Researcher: The target is 2-amino-4-hydroxy-6-hydroxymethyldihydropteridine diphosphokinase from Gammaproteobacteria, and the design is a 63-residue minibinder.

Target sequence: MARVYVGIGSNIEPERHIRAGLATLRQRFGSLTVSTTYANPAVGFVGDDFLNLVAGFDTELPIHVVAAELRDIEAAHRQRGDGSKFTPRALDLDLLLYDELVLRADGIQVPRDEITRYAFVLRPLAEVAGNRRHPLLGITFAELWAAFDQSRELLRPVILS

Starting design: SEEEENRYEAALKRILGALQVRLAEFLAEGAPGEYIEAAQSFIAKTKRLLRGIDERKAARAAQ

The two are predicted to dock like this:
Amino acid sequence: MARVYVGIGSNIEPERHIRAGLATLRQRFGSLTVSTTYANPAVGFVGDDFLNLVAGFDTELPIHVVAAELRDIEAAHRQRGDGSKFTPRALDLDLLLYDELVLRADGIQVPRDEITRYAFVLRPLAEVAGNRRHPLLGITFAELWAAFDQSRELLRPVILS
Amino acid sequence: SEEEENRYEAALKRILGALQVRLAEFLAEGAPGEYIEAAQSFIAKTKRLLRGIDERKAARAAQ
């Protein structure tokens, strides 16, 4: 069994796409631990506010199979069809962690660099995995969140309708 | 509260020490640059937060 954490984001009908994405993740991987959803104000003009959260689950699947499943779920959220225009990705699913594995190959990056760069990744991850250690830095995600410079990031918790 | 700030300050000092040890280990082992840069970034962030606490303490003492 490996413990997996996935970053989830959307800014195109985000509540609908996140709700559907979580349902599909649950169907494919079983029971999920799900963080609070956070609104992240959009910079500039485009779209709704970004909504971000993290989901965790246990799996016996190898990391490359998990990564492929996540890509397939993302693809299902792109609108395609006759008479419809192709739209950009409405759902982002980012593999953040796979146990304590350190791997950067074949389009996979764990631990993902965004964990240490963005509050909208770190805050929800620390909520559901706070006692776990970053595989490279050796301190817990709760400790990383405490040391994160939060002065420029305003995340607002939201309830999915 | 001032008590909550003191606890946060103590936690930040402990985190800073742990990160400085980890950076030294990375440098000794010749770790890839992105690991060194991540450790350095969090050290800088932690120091900035500690300076902010010192400034608030100085402002309170000036009242």

How does the binder sit?

Modeller: The structures are computed, so every effect on binding is a prediction rather than a measurement. On binder helix 1, Ile15, Leu19, Arg22 and Phe26 lie against target Glu143, Ile139, Leu137 and Leu136, respectively. On helix 2, Tyr35 meets target Arg104, Phe42 rests on target Thr116, Leu144, Ala147 and Phe148, and Lys45 reaches target Asp149. This design is the reference until a variant beats it, and each swap alters the binder.

Researcher: Does the p.Leu19Lys variant outperform the reference at binding?

Modeller: No, it is predicted to underperform badly. Leu19 rests against target Ile139, whereas the lysine variant has no reliable placement. A charge is probably costly to bury on this hydrophobic surface.

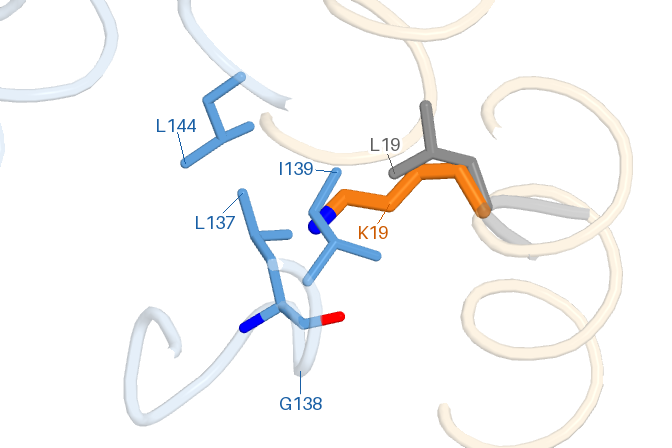
The p.Leu19Lys swap laid onto the reference pose, with the old side chain gray, the new one orange, and target Leu137, Ile139 and Leu144 blue. Dashes in these pictures mark polar contacts in a single prediction; the text follows the consensus of the predictions, so the two can differ.

Researcher: What happens to binding with p.Phe42Val?

Modeller: It likely goes up sharply, and this becomes the reference. Of the ring's target partners, valine keeps only Thr116, but the binder shifts. Its Tyr8 and Leu12 settle on target Ala147, while Tyr35 loses its hydrogen bond to target Arg104. The bulky ring may have prevented a better overall fit.

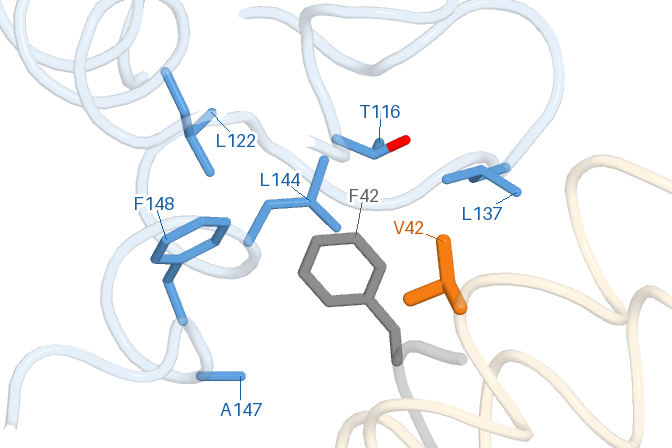
The p.Phe42Val swap beside target Thr116, Leu144, Ala147 and Phe148.

Researcher: Is p.Ile15His expected to increase affinity?

Modeller: No, a large decrease is expected. In the current reference, Ile15 touches target Ile139, Glu143 and Ala147. With histidine, the binder's position becomes uncertain, suggesting that a polar ring fits poorly in place of the branched hydrocarbon.

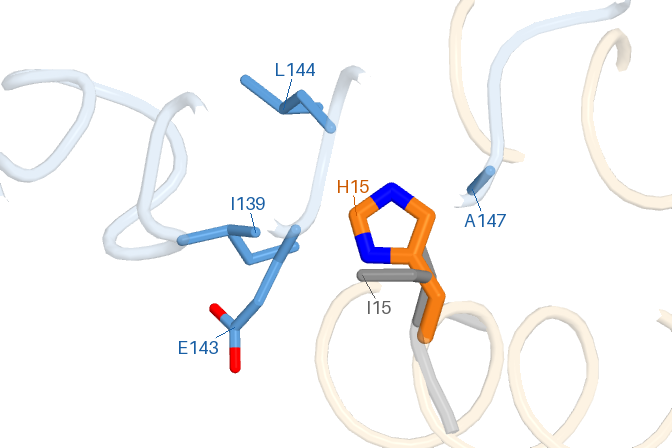
The p.Ile15His swap laid onto the reference pose, near target Ile139, Glu143 and Ala147.

Researcher: Does p.Leu19Val bind better than the reference?

Modeller: No, its predicted binding is far weaker. Leu19 spans target Leu137 and Ile139, and no convincing complex emerges with valine. Since valine is also hydrophobic, leucine's reach and shape seem to matter too.

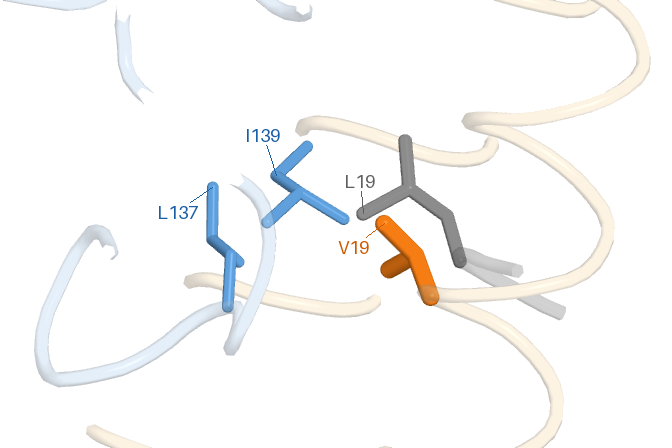
The p.Leu19Val swap facing target Leu137 and Ile139.

Researcher: How does binding respond to p.Lys45His?

Modeller: It likely goes down. Lys45 hydrogen-bonds to the backbone of target Thr116, while histidine only grazes target Ala147, Phe148 and Asp149. Contacts also rearrange around binder Tyr8 and Ile15, so the lost bond need not be the cause.

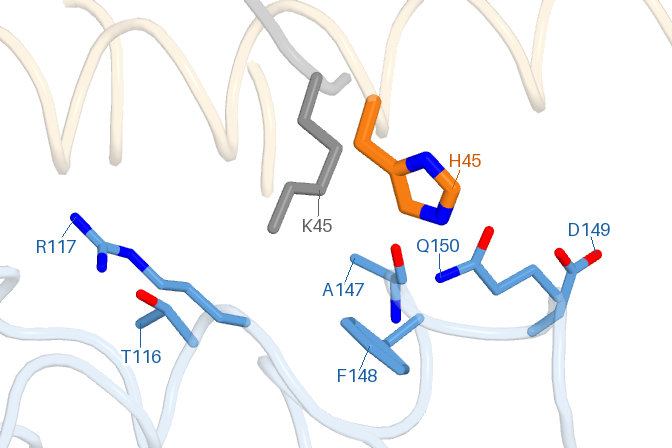
The p.Lys45His swap near target Thr116, Ala147, Phe148 and Asp149.

Researcher: Should p.Arg22His raise affinity?

Modeller: No, a steep drop is expected. Arg22 lies along target Leu137 and hydrogen-bonds to the backbone of target Leu136. The histidine variant cannot be placed reliably, perhaps because the shorter side chain cannot do both jobs.

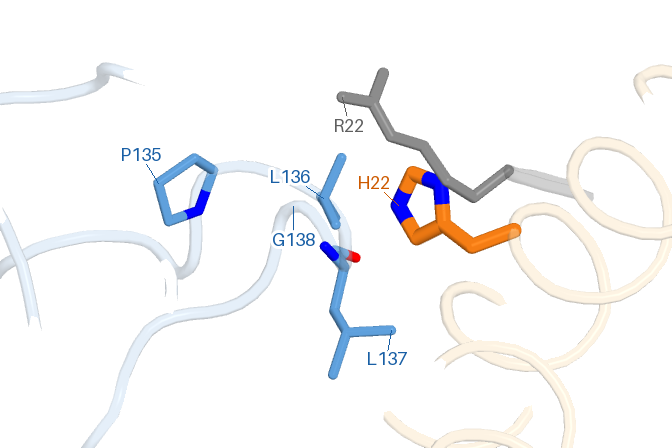
The p.Arg22His swap alongside target Leu136 and Leu137.

Researcher: Does the p.Ala38Leu variant outperform the reference?

Modeller: Yes, by a wide predicted margin, making it the new reference. Alanine only brushes target Leu136 and Leu137, whereas leucine nestles against both and against target Thr116. Binder Phe26 also gains contact with target Leu136. The larger side chain probably fills a hydrophobic gap.

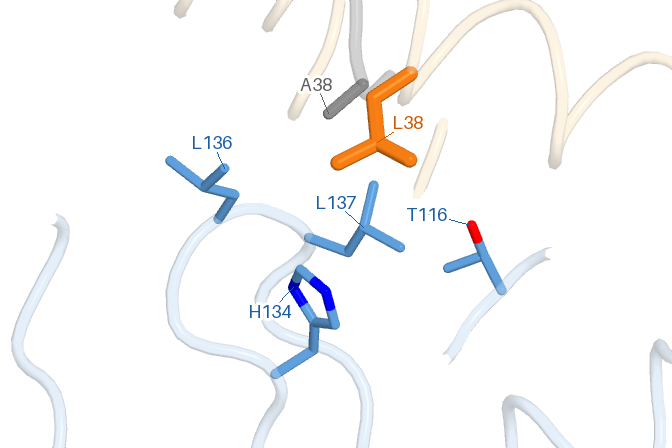
The p.Ala38Leu swap among target Thr116, Leu136 and Leu137.

Researcher: What happens to binding with p.Leu38Val?

Modeller: It likely falls a long way. Valine keeps target Leu137 but loses Thr116 and Leu136, and binder Tyr8, Val42 and Leu49 give up contacts too. Like alanine, it appears too short for this space.

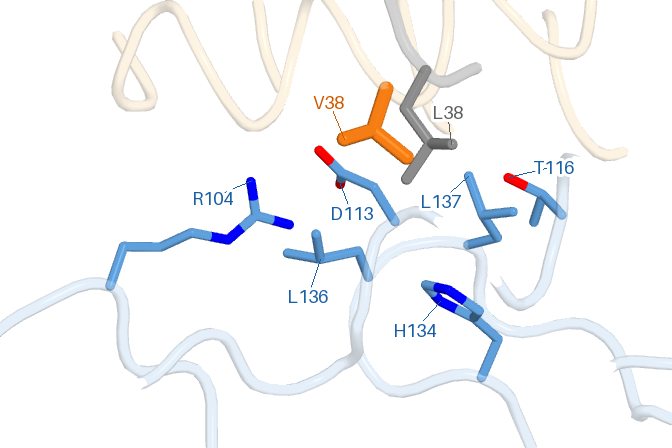
The p.Leu38Val swap with target Thr116, His134, Leu136 and Leu137.

Researcher: Is p.Ile15Ser expected to increase affinity?

Modeller: No, a decrease is expected. Ile15 now leans on target Glu143, while serine scarcely reaches that residue or target Ile139. Together with histidine, this suggests that the position needs nonpolar bulk.

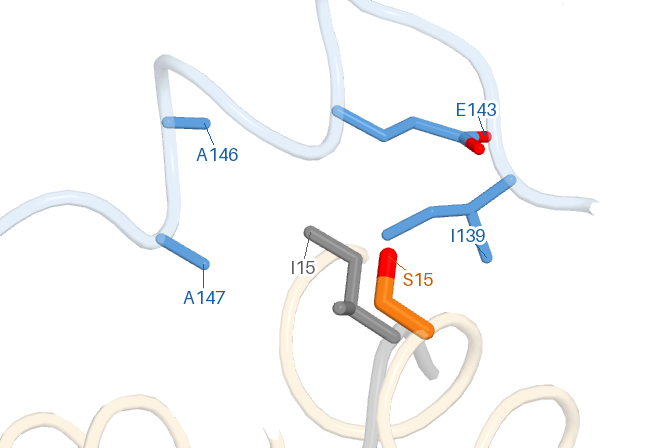
The p.Ile15Ser swap near target Ile139 and Glu143.

Researcher: Does p.Glu34Gln beat the reference at binding?

Modeller: No, they are predicted to perform alike, so Glu34 stays. Its salt bridge with target Arg104 becomes a simple contact with glutamine. The charge pairing apparently adds little, as is common where water competes.

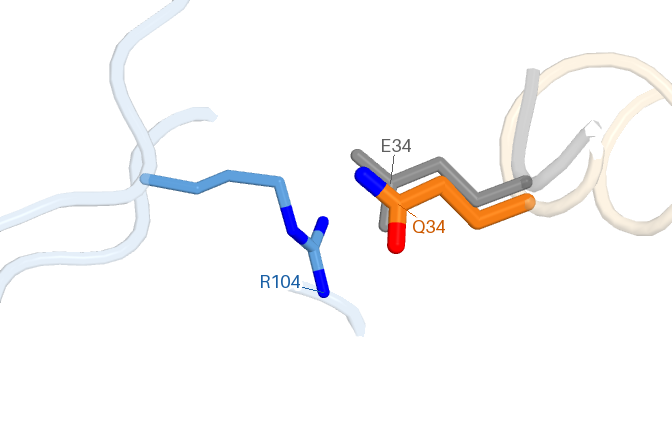
The p.Glu34Gln swap opposite target Arg104.

Researcher: What does p.Ala11Tyr do to binding?

Modeller: Binding likely goes up, and this variant takes over as the reference. Alanine has no consistent target contact, but tyrosine lies against target Glu143 and Ala146. The ring plausibly extends the interface while leaving the other contacts intact.

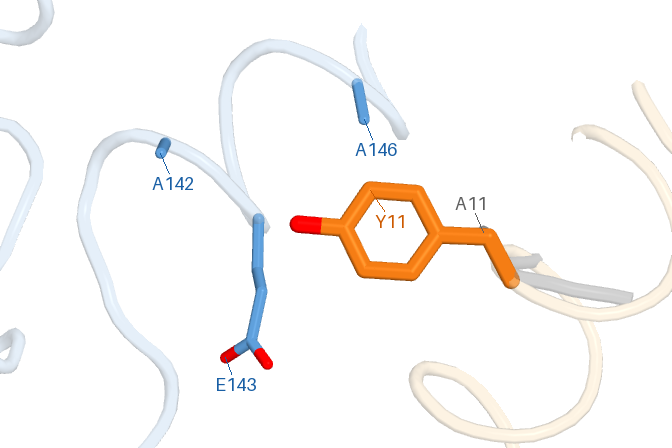
The p.Ala11Tyr swap beside target Ala142, Glu143 and Ala146.

Researcher: Is higher affinity expected from p.Glu34Tyr?

Modeller: No, little change is expected, and the reference stands. Tyrosine rests on target Arg104 in place of the salt bridge, and binder Tyr35 picks up target Val102. Again, the negative charge seems dispensable.

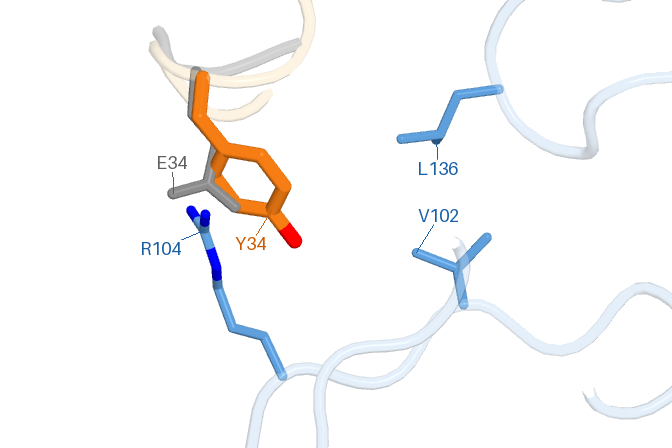
The p.Glu34Tyr swap with target Val102, Arg104 and Leu136.

Researcher: Does the p.Leu12Arg variant outperform the reference?

Modeller: No, it is predicted to underperform. Leucine's contact with target Ala147 gives way to a hydrogen bond from arginine to the backbone of target Ala146. Binder Tyr8 loses its hold on that same alanine. Arginine may be displacing a useful neighbour, at a cost that new contacts from binder Thr46 and Leu49 do not repay.

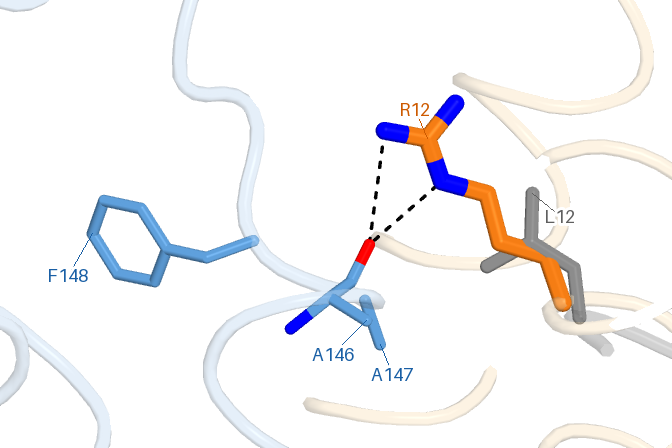
The p.Leu12Arg swap near target Ala146, Ala147 and Phe148.

Researcher: What happens to binding with p.Lys45Gln?

Modeller: It likely stays put, so Lys45 remains. Glutamine gives up the hydrogen bond to target Thr116, but lies against target Phe148 and Asp149 and bonds to the latter's backbone. That exchange may compensate in a way that histidine's glancing contacts do not.

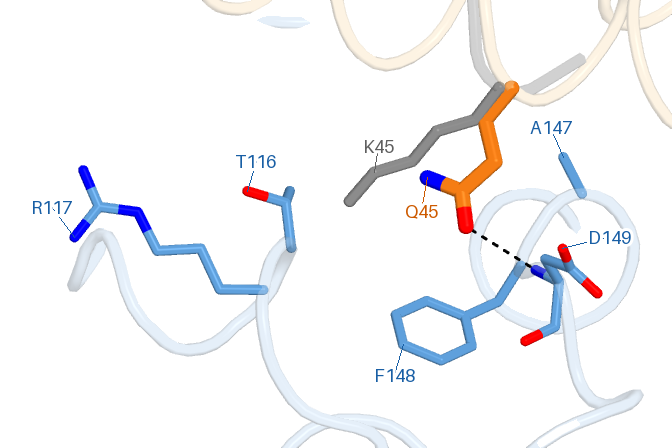
The p.Lys45Gln swap among target Thr116, Phe148 and Asp149.

Researcher: Is p.Ile15Arg expected to strengthen binding?

Modeller: No, a large loss is expected. Isoleucine sits against target Glu143, and although arginine could in principle pair with that acid, the variant finds no dependable pose. The site probably rewards a compact hydrophobic shape more than an opposite charge.

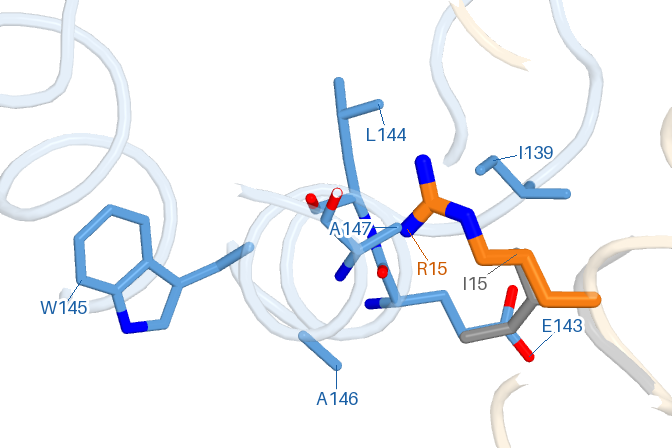
The p.Ile15Arg swap laid onto the reference pose, near target Ile139, Glu143 and Leu144.

Researcher: Does p.Gly52Arg bind better than the reference?

Modeller: No, their modelled binding is about equal, and the swap is not kept. Glycine makes no lasting contact, while arginine forms a salt bridge with target Asp149. The cost of ordering and desolvating a long side chain may cancel the gain.

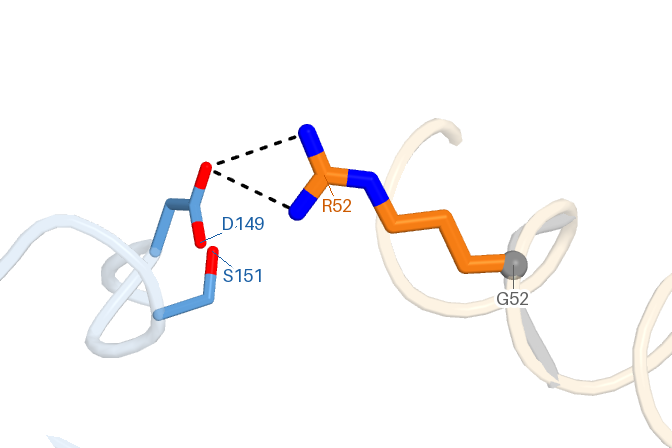
The p.Gly52Arg swap beside target Asp149 and Ser151.

Researcher: How does binding change with p.Leu49Gln?

Modeller: It likely holds steady, so Leu49 stays. Both side chains touch target Ala147 and Asp149, suggesting that this spot tolerates polarity. Elsewhere, binder Thr46 gains target Ala147, and binder Lys45 loses its hydrogen bond to target Thr116.

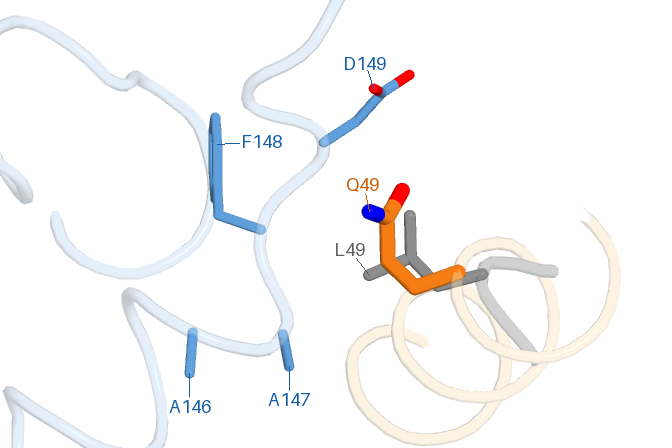
The p.Leu49Gln swap alongside target Ala147 and Asp149.

Researcher: Which design comes out best overall?

Modeller: The one carrying p.Phe42Val, p.Ala38Leu and p.Ala11Tyr, which is predicted to bind far better than the start and has a confidently modelled interface.

Final design: SEEEENRYEAYLKRILGALQVRLAEFLAEGAPGEYIELAQSVIAKTKRLLRGIDERKAARAAQ

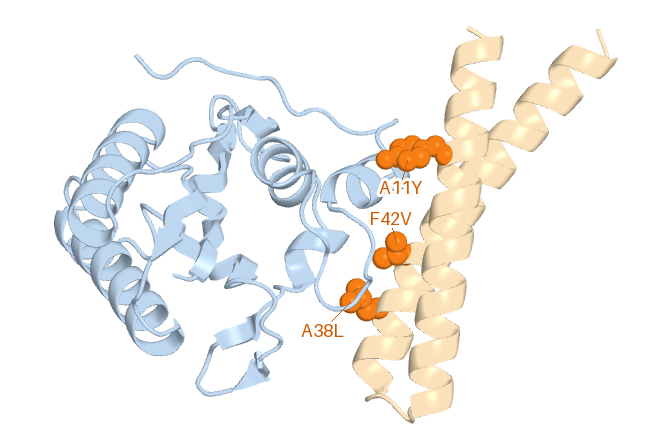
The whole final complex, with the target pale blue, the binder pale orange, and the side chains that differ from the start as orange spheres.

Researcher: What does this target want from a binder?

Modeller: The predictions favor hydrophobic side chains of well-matched size. Binder Leu38 covers target Thr116, Leu136 and Leu137, Leu19 covers target Leu137 and Ile139, and Ile15 rests on target Glu143. Position 42, against target Thr116 and Leu144, does better with valine than with phenylalanine.

Around that core, they favor the long reach of Arg22 to the backbone of target Leu136, the ring of Tyr11 over target Glu143 and Ala146, and nonpolar Leu12 on target Ala147. Position 45 accepts lysine or glutamine, both flexible and polar, and positions 34, 49 and 52 tolerate the swaps tried.

Adding or removing a salt bridge at binder 34 or 52 makes little predicted difference. What the predictions disfavor is putting polar or charged residues at binder 12, 15 or 19, shortening the leucines at 19 or 38, or placing histidine at 22 or 45.